# Tuning a minibinder against Glaciecola SixA

The target was SixA, a putative phosphohistidine phosphatase from Glaciecola.

Target sequence: MSIGNQKFGFFIISVGLCMAFFTSAQEPLNAKDVENRKGNLVFLVRHFEKQSPNTQSKHTKDPELTERGLARAQALAAFLAEKNITSVFSTNYKRTLQTASPTAEQYGINITFYNPSDMAEFALQLTALAGAGNGNILVVGHSNTTPQLLKLLGGPDKVLSEDDYGDVFYLSLFGTEKTVANSFQHVMIE

Starting minibinder: QRLSVREVLAMMTEEELERYLRAVEEVYREALEATGDPNDPYVKSLARLIQELREYLEELRRQ

Folding the sequences together gives this model.
């Protein structure tokens, strides 16, 4: 009987179909996908202490972190070590990249740049990623953009002065919490 | 690839869209106050997004 040969071809097709689903699925969610959204966390951090113009070389348009700022960046990575970070976003400044780098290196992932001129649309892309992605998200920004992004994600109003360092805000957009406000957390990184 | 705005809005419930619209409206007011310029590119991008959100919500409510 040649029936066994036909089933062999069916088995091969089934394997290929599974692999295609894992590698190519970037389709928009629909109503039933809304019910299946994941509860990934978004961590929002302002860059840590930066060097002042008085303590740097003459090319200081893009200051680096201080020794204190670098220590806080390591402490942030330690805090996030068991938080399943799969995406790291930063603006393209030395201070924000240096704040993000220990976490990105710890997880072996690249830092993705975002444009602070598109914060509302960036918030939508983070919303999609938090609902459909495979882990938690770190976003490093600035004293004005970090509170703005927090609000856009449905978190509370926060104000960061230029002297406020070490704040970590995080929330789940679609977790088991009844509202985003119930998921909001705020910790300080020493 | 980046999703379009409408593709992302389709992922959100009506309640989530209403909450997001309120947040964008507040960010818009803050940006307009800070710049003093309704023609600022960022202010204009927020205004366009608000219009798109309102139109999308109106479409949902008609269904």
């Amino acid at each position: 009987m040649s029936i066994g040969n036909q089933k062999f071809g069916f088995f091969i097709i089934s394997v290929g179909l599974c692999m295609a689903f894992f590698t190519s699925a970037q389709e928009p969610l629909n109503a039933k996908d809304v019910e299946n959204r994941k509860g990934n966390l978004v961590f929002l951090v302002r860059h840590f202490e930066k060097q002042s113009p008085n303590t740097q070389s003459k090319h200081t348009k893009d200051p680096e972190l201080t020794e204190r700022g670098l220590a806080r960046a390591q402490a942030l990575a330690a805090f996030l070590a068991e938080k399943n970070i799969t995406s790291v976003f930063s603006t393209n400044y030395k201070r924000t990249l240096q704040t993000a780098s220990p976490t990105a290196e710890q997880y072996g992932i690249n830092i993705t740049f975002y444009n602070p001129s598109d914060m509302a649309e960036f918030a939508l892309q983070l919303t999609a990623l938090a609902g459909a992605g495979n882990g938690n998200i770190l976003v490093v920004g600035h004293s004005n953009t970090t509170p703005q992004l927090l609000k856009l994600l449905g978190g509370p109003d926060k104000v960061l002065s230029e002297d406020d360092y070490g704040d970590v805000f995080y929330l789940s957009l679609f977790g088991t919490e009844k509202t985003v406000a119930n998921s909001f957390q705020h910790v300080m990184i020493e | 690839q980046r999703l379009s705005v409408r593709e992302v809005l389709a992922m959100m419930t009506e309640e989530e869209l209403e909450r997001y619209l309120r947040a964008v409206e507040e960010v818009y007011r803050e940006a307009l106050e800070a710049t003093g310029d309704p023609n600022d590119p960022y202010v204009k991008s927020l205004a366009r997004l608000i219009q798109e959100l309102r139109e999308y919500l109106e479409e949902l409510r008609r269904q």

Binding was never measured: every structure and outcome here came from a structure prediction model.

## Step 1

The binder substitutions Val8Thr in helix 1 and Glu16Trp and Tyr20Val in helix 2 came out far behind the starting design in the prediction.

Val8 had rested against the target's Leu124 and Ala128, and Glu16 had formed a salt bridge with its Arg37. Tyr20 had covered target Leu124 and Leu152 while hydrogen bonding to the backbone of target Ala120. The variant could not be placed reliably. Valine lacks tyrosine's reach and hydroxyl, a plausible cost, though the three effects could not be separated.

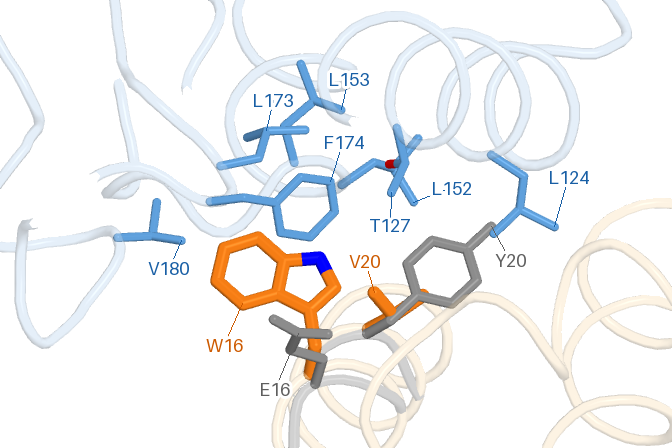
Glu16Trp and Tyr20Val overlaid on the earlier pose, with old side chains gray, new ones orange and target residues, including Leu124, Leu152 and Phe174, blue. The close-ups each come from a single predicted structure, whose polar contacts are dashed; the text follows the consensus of the predictions, so the two can differ.

## Step 2

Glu16Arg, Arg19Phe and Glu26Arg, all in helix 2, put the prediction far behind the parent sequence, the best design so far.

The two charge reversals removed salt bridges to the target's Arg37 and Lys151. In a shifted pose, Arg26 hydrogen bonded to that lysine's backbone, and Phe19 reached target Gly154, Glu177 and Val180. These gains apparently did not offset putting positive charges where the target offered positive partners.

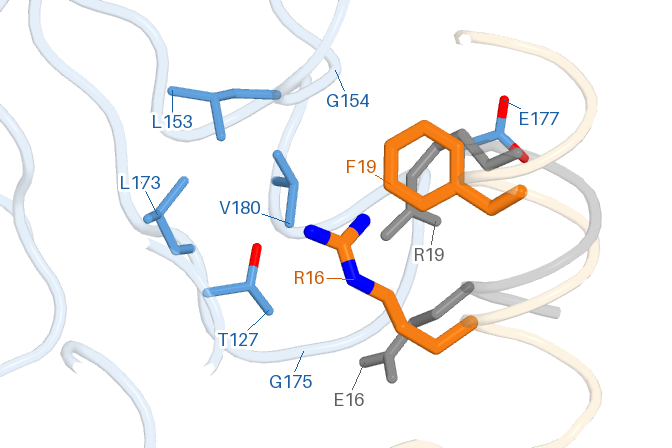
Glu16Arg and Arg19Phe with target residues including Leu173, Glu177 and Val180.

## Step 3

With Val8Asp and Ala10Val in helix 1 and Val27Asn in helix 2, the design fell far behind in the prediction.

The binder adopted a different pose. Asp8 sat by the target's Gln148 and Leu152, where Val27 had been, while Asn27 moved to target Leu173 and Phe174. Val10 made no lasting contact. Making two interface valines polar probably undermined the original fit.

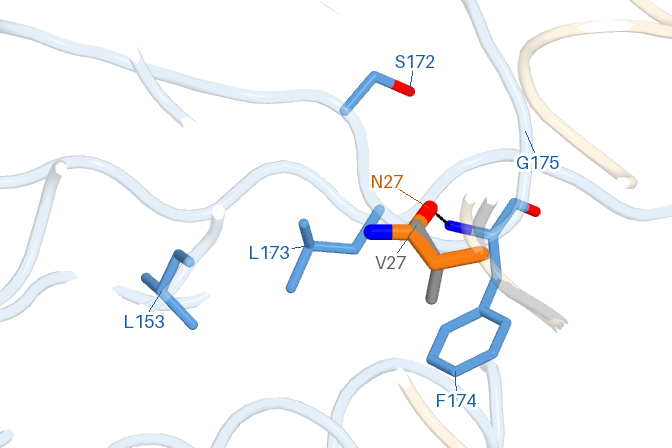
Val27Asn near target Leu173 and Phe174, with the old binder overlaid on the new pose.

## Step 4

Val5Ser and Glu7Gln in helix 1, together with Glu26Asp, finished about level with the parent sequence, which was retained.

The pose shifted, and position 5 traded the target's Leu124 for its Phe21. Position 7 stayed out of steady contact. The shorter Asp26 still touched target Lys151 without forming the salt bridge, suggesting that this pairing was dispensable here.

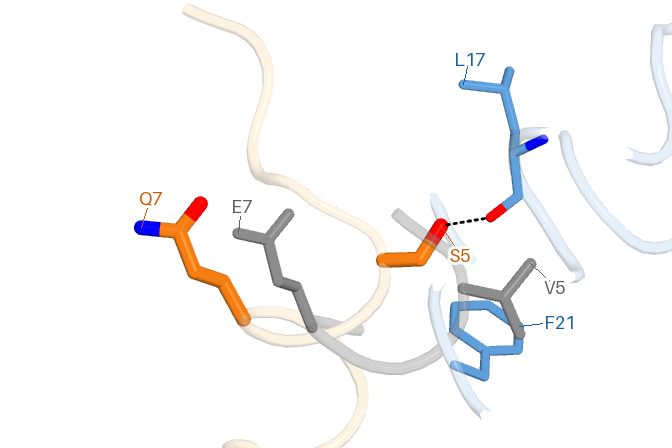
Val5Ser and Glu7Gln with target Leu17 and Phe21, the old binder overlaid on the new pose.

## Step 5

Next came Leu9Arg and Met11Gln in helix 1, plus Arg19Glu, and the prediction placed them far behind.

No dependable pose emerged. Met11 had leaned on the target's Ala128 and used its own backbone to hydrogen bond with target Arg37, whereas Leu9 had only grazed the target and Arg19 had no regular partner. Losing two hydrophobic side chains from helix 1 may have been the problem.

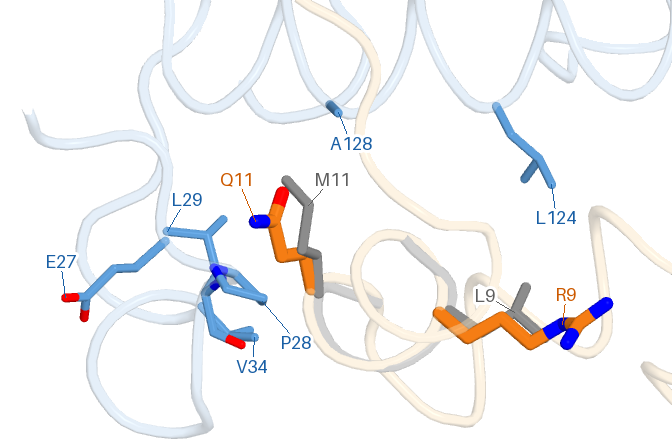
Met11Gln and Leu9Arg overlaid on the earlier pose, near target Val34, Leu124 and Ala128.

## Step 6

Val5Ile, Leu9Arg and Glu16Arg trailed the parent sequence by a wide margin.

As the pose shifted, Ile5 only brushed the target's Leu124 and Arg9 found no steady partner. Arg16 contacted target Leu173, and the links from binder positions 11 and 16 to target Arg37 both disappeared. Step 2 had lost the same links, so an arginine at 16 may have been repelled by the target's own arginine.

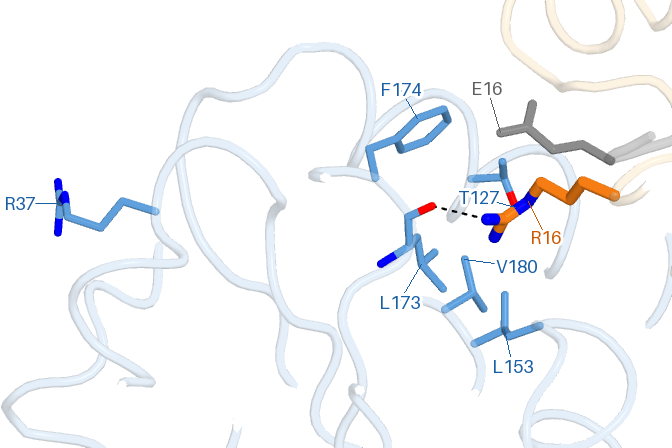
Glu16Arg with target residues including Arg37, Leu173 and Phe174.

## Step 7

The combination of Ala10Phe, Met11Asp and Glu16Gln came out far behind in the prediction.

The model could not settle on a placement. Ala10 had skimmed the target's Leu29 and Val34, where a phenyl ring might not have fitted. The other substitutions removed methionine's nonpolar surface and the charge that had paired with target Arg37. Any of these could have contributed.

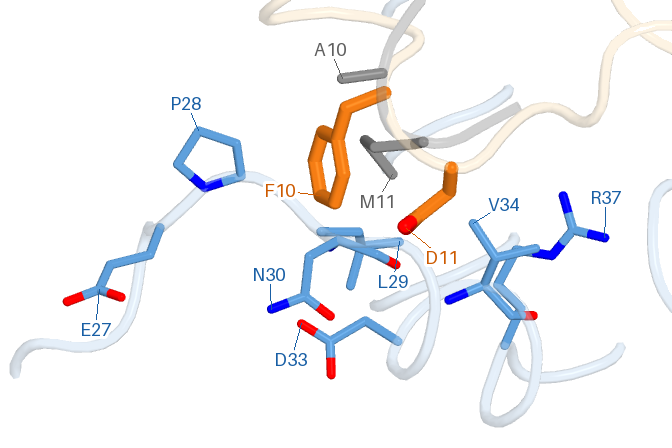
Met11Asp and Ala10Phe overlaid on the earlier pose, near target Leu29, Val34 and Arg37.

## Step 8

Glu7Asp, Met11Glu and Arg19Lys landed far behind the parent sequence.

Again there was no trustworthy pose. The substitutions at 7 and 19 preserved charge at positions without steady target contacts. That left Met11Glu as the likeliest cause, since a carboxylate is a poor partner for the methyl group of the target's Ala128, although it was not tested alone.

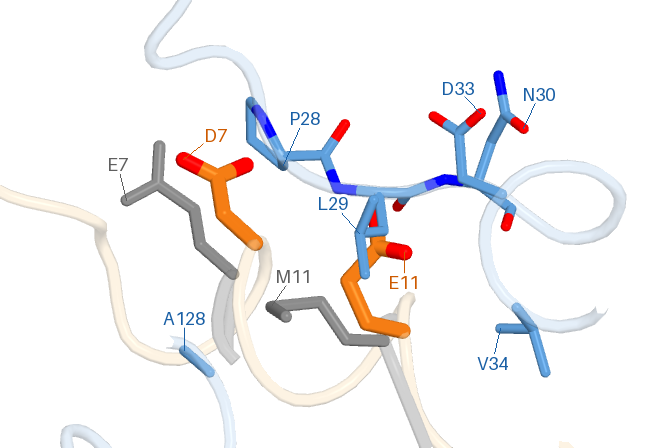
Met11Glu and Glu7Asp overlaid on the earlier pose, near target Leu29, Val34 and Ala128.

## Step 9

Arg2Tyr in the opening loop, with Val27Met and Glu30Tyr in helix 2, left the design far behind in the prediction.

Arg2 had lain against the target's Gln125, Val27 against its Gln148 and Leu152, and Glu30 had paired with its Lys151. Added bulk in helix 2 or the lost charges might have mattered, but without a reliable pose the contacts could not say which.

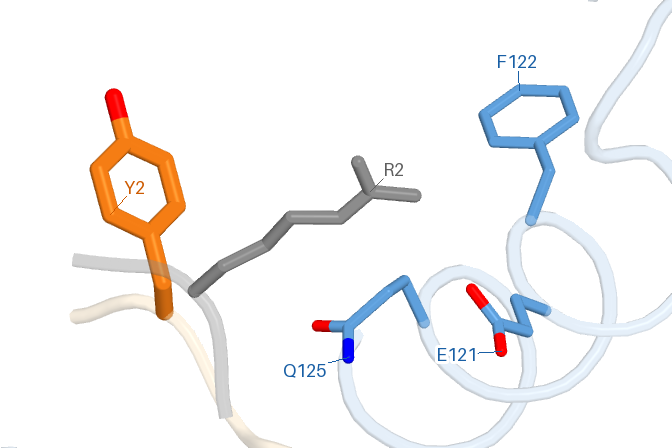
Arg2Tyr overlaid on the earlier pose, beside target Glu121, Phe122 and Gln125.

## Step 10

For Met12Ser in the loop after helix 1, Glu16Lys, and Tyr42Asn in helix 3, the prediction came out far behind.

The binder's position became uncertain. Tyr42 had touched the target's Ser117 and hydrogen bonded to its Gln148, while Met12 had made only glancing contacts. Both became smaller, and Lys16 reversed the charge facing target Arg37, so several causes were possible.

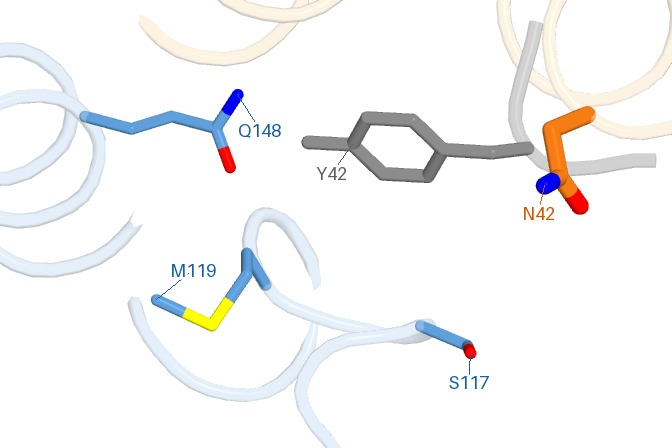
Tyr42Asn overlaid on the earlier pose, beside target Ser117, Met119 and Gln148.

## Step 11

Val8Ile, Arg19Met and Glu26Asp came out behind the parent sequence, which was still the starting design.

In a shifted pose, Ile8 kept the target's Leu124 and Ala128 and added its Gln125, and Met19 reached target Thr179. Asp26 lacked the salt bridge to target Lys151, but that loss had been tolerated in step 4. The contacts did not clearly explain the setback.

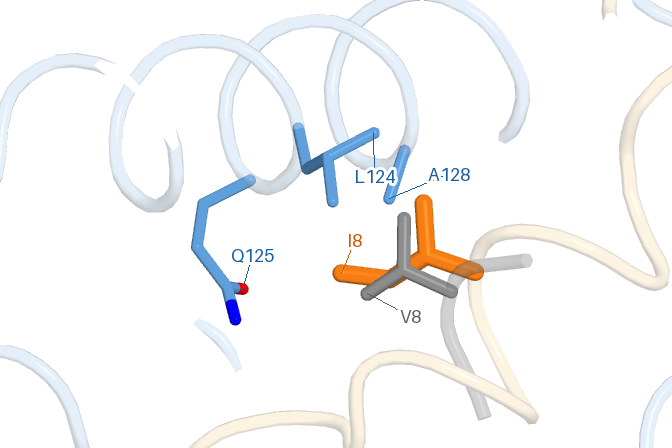
Val8Ile with target Leu124, Gln125 and Ala128.

## Step 12

Val8Ile, joined by Tyr42Ala and Leu46Phe in helix 3, came out far ahead in the prediction and became the parent sequence.

Leu46 had scarcely reached the target's Ala120, but Phe46 settled against both that residue and target Met119. Ala42 kept contact with target Ser117 and gave up target Gln148. The pose shifted, bringing binder Glu15 and Arg19 onto the target's Gly175 to Glu177 stretch, while binder Val5 and Ala23 lost contacts.

Ile8 had the same partners as in step 11, which pointed toward helix 3. Removing one ring and adding another a turn along may have seated that helix better on a nonpolar patch, though no substitution was isolated.

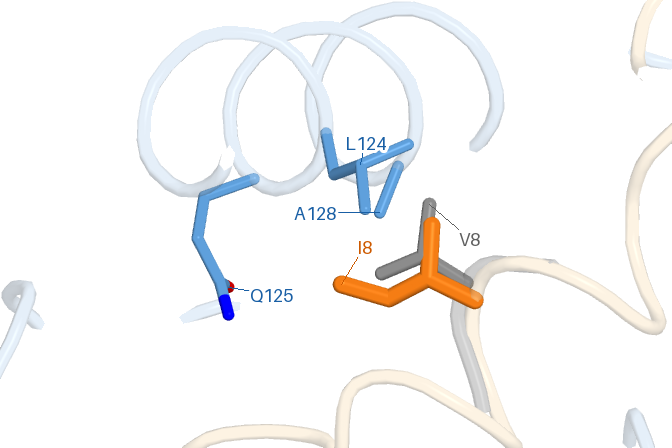
Val8Ile beside target Leu124, Gln125 and Ala128, with the old binder overlaid on the new pose.

## Step 13

Three helix 2 substitutions, Glu16Ala, Glu26Asp and Val27Leu, moved the prediction ahead, and all were carried forward.

Asp26 held the salt bridge to the target's Lys151 without sitting close to its Asp157, as Glu26 had, which perhaps eased repulsion. Leu27 offered a larger nonpolar side chain to the same target residues, Gln148, Lys151 and Leu152. The pose shifted, and the new contacts of binder Glu15 and Arg19 were lost. Ala16 also surrendered the salt bridge to target Arg37, so that pairing was evidently not essential in this design.

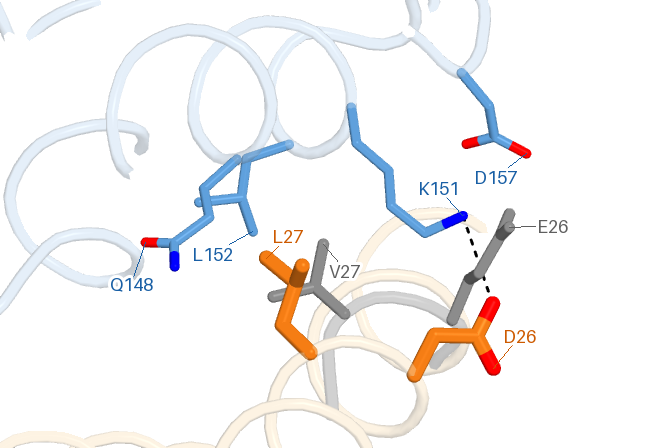
Val27Leu and Glu26Asp with target Gln148, Lys151, Leu152 and Asp157.

## Step 14

In helix 3, Ser45Gly, Leu49Ile and Leu57Ile came out ahead, giving a new parent sequence.

Gly45 lost serine's hydrogen bonds to the target's Ser117 backbone and Asp118. Ile49 stayed on target Ala120 and exchanged target Leu124 for Glu121, while Ile57 had no steady contact. Binder Arg48 gained a salt bridge to target Glu121, Phe46 re-established its packing with target Met119, and Tyr20 lost packing against target Ala120 but kept its hydrogen bond. Helix 3 may have fitted this acidic stretch better despite the missing serine.

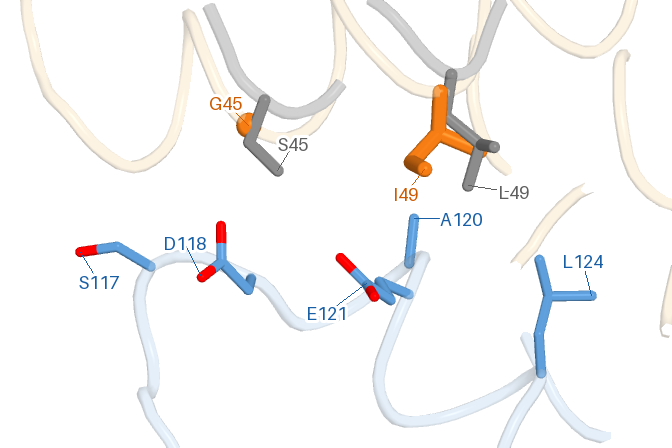
Leu49Ile and Ser45Gly with target residues including Asp118, Ala120 and Glu121.

## Step 15

Tyr20Trp, Ala23Tyr and Leu27Asp, along one face of helix 2, dropped far behind in the prediction.

No convincing pose remained. The original residues had together covered the target's Leu124, Gln148, Lys151 and Leu152. Larger rings could have crowded this surface, tryptophan lacked tyrosine's hydroxyl, and aspartate put a charge where leucine had met leucine.

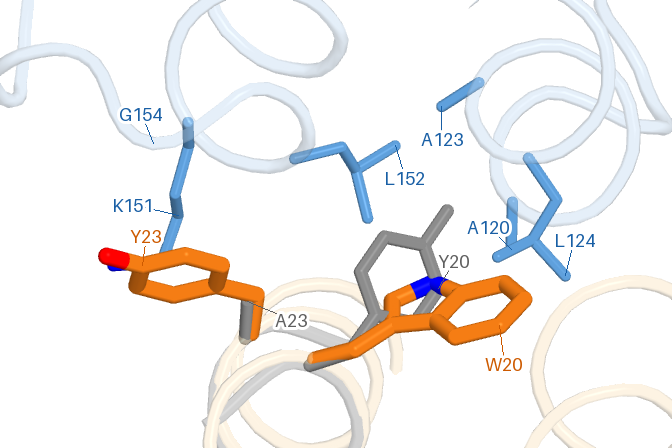
Tyr20Trp and Ala23Tyr overlaid on the earlier pose, near target Ala120, Leu124, Lys151 and Leu152.

## Step 16

With one substitution per helix, Ile8Ala, Val24Ile and Ile49Met, the design finished behind the parent sequence.

Ala8 still touched the target's Leu124 but no longer reached its Gln125 or Ala128. Ile24 and Met49 kept their predecessors' partners, yet binder Arg48 lost its salt bridge to target Glu121, and Ala16 left target Thr179. Thinner packing at 8 and the broken charge pair were both plausible costs.

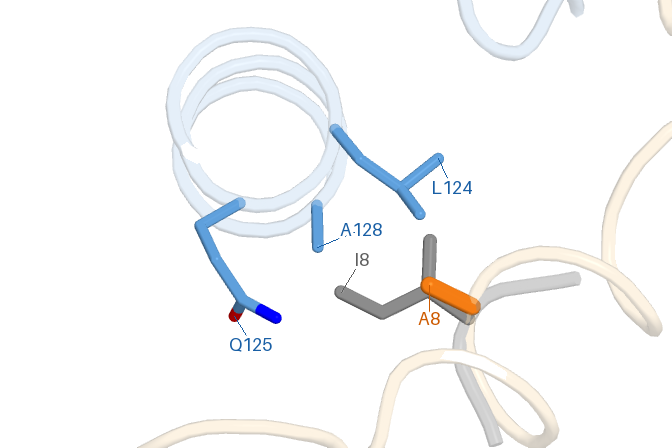
Ile8Ala with target Leu124, Gln125 and Ala128.

## Step 17

Ala16Leu, Asp26Ser and Leu27Val ran about even with the parent sequence in the prediction and were not kept.

Leu16 touched the target's Thr176 instead of its Thr179, and Val27 retained leucine's partners. Ser26 hydrogen bonded to target Lys151 while binder Glu30 took over the salt bridge, albeit near target Asp157. This handover may have helped offset the packing lost by binder Met12, Arg19 and Ala23.

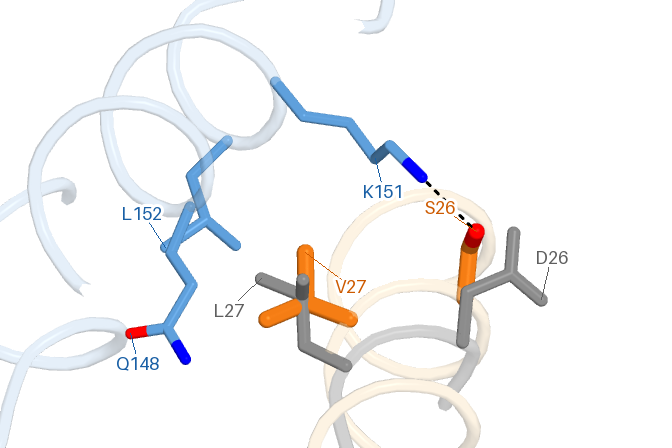
Leu27Val and Asp26Ser with target Gln148, Lys151 and Leu152.

## The final design

The best design was the one from step 14: QRLSVREILAMMTEEALERYLRAVEDLYREALEATGDPNDPAVKGFARIIQELREYIEELRRQ

It carried Val8Ile, Glu16Ala, Glu26Asp, Val27Leu, Tyr42Ala, Ser45Gly, Leu46Phe, Leu49Ile and Leu57Ile. It came out far ahead of the start, with a confidently predicted interface.

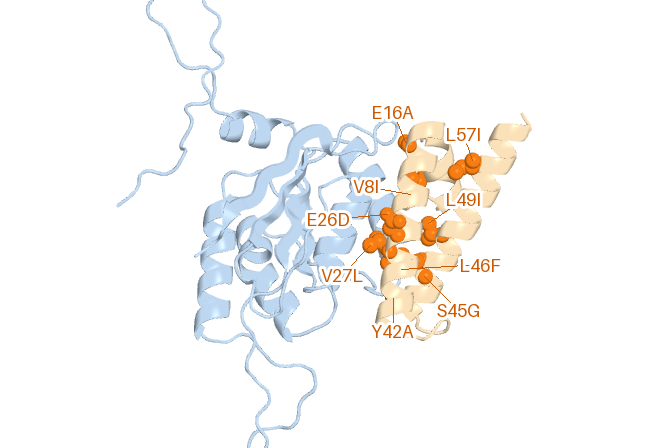
The final complex, with the target pale blue, the binder pale orange and side chains that differ from the start as orange spheres.

## What this target wants from a binder

The predictions favored nonpolar coverage of the target's helical surface around Met119, Ala120, Leu124, Ala128 and Leu152. On the binder, that meant a branched hydrophobic residue such as isoleucine at 8, tyrosine at 20 for both packing and a hydrogen bond to the target backbone, and leucine or valine at 27. Helix 3 did best with phenylalanine at 46, isoleucine at 49 and small residues at 42 and 45.

Around that core, they favored complementary charges: an acid at binder position 26 or 30 for the target's Lys151, preferably clear of its Asp157, and binder Arg48 for target Asp118 and Glu121. Alanine or leucine served at binder position 16 in the later designs.

They disfavored binders with polar residues or alanine at 8, polar replacements for Met11, positive charge at 16, valine or tryptophan at 20, and asparagine or aspartate at 27. Because substitutions always came in groups, these predicted preferences are firmer for the combinations than for any single position.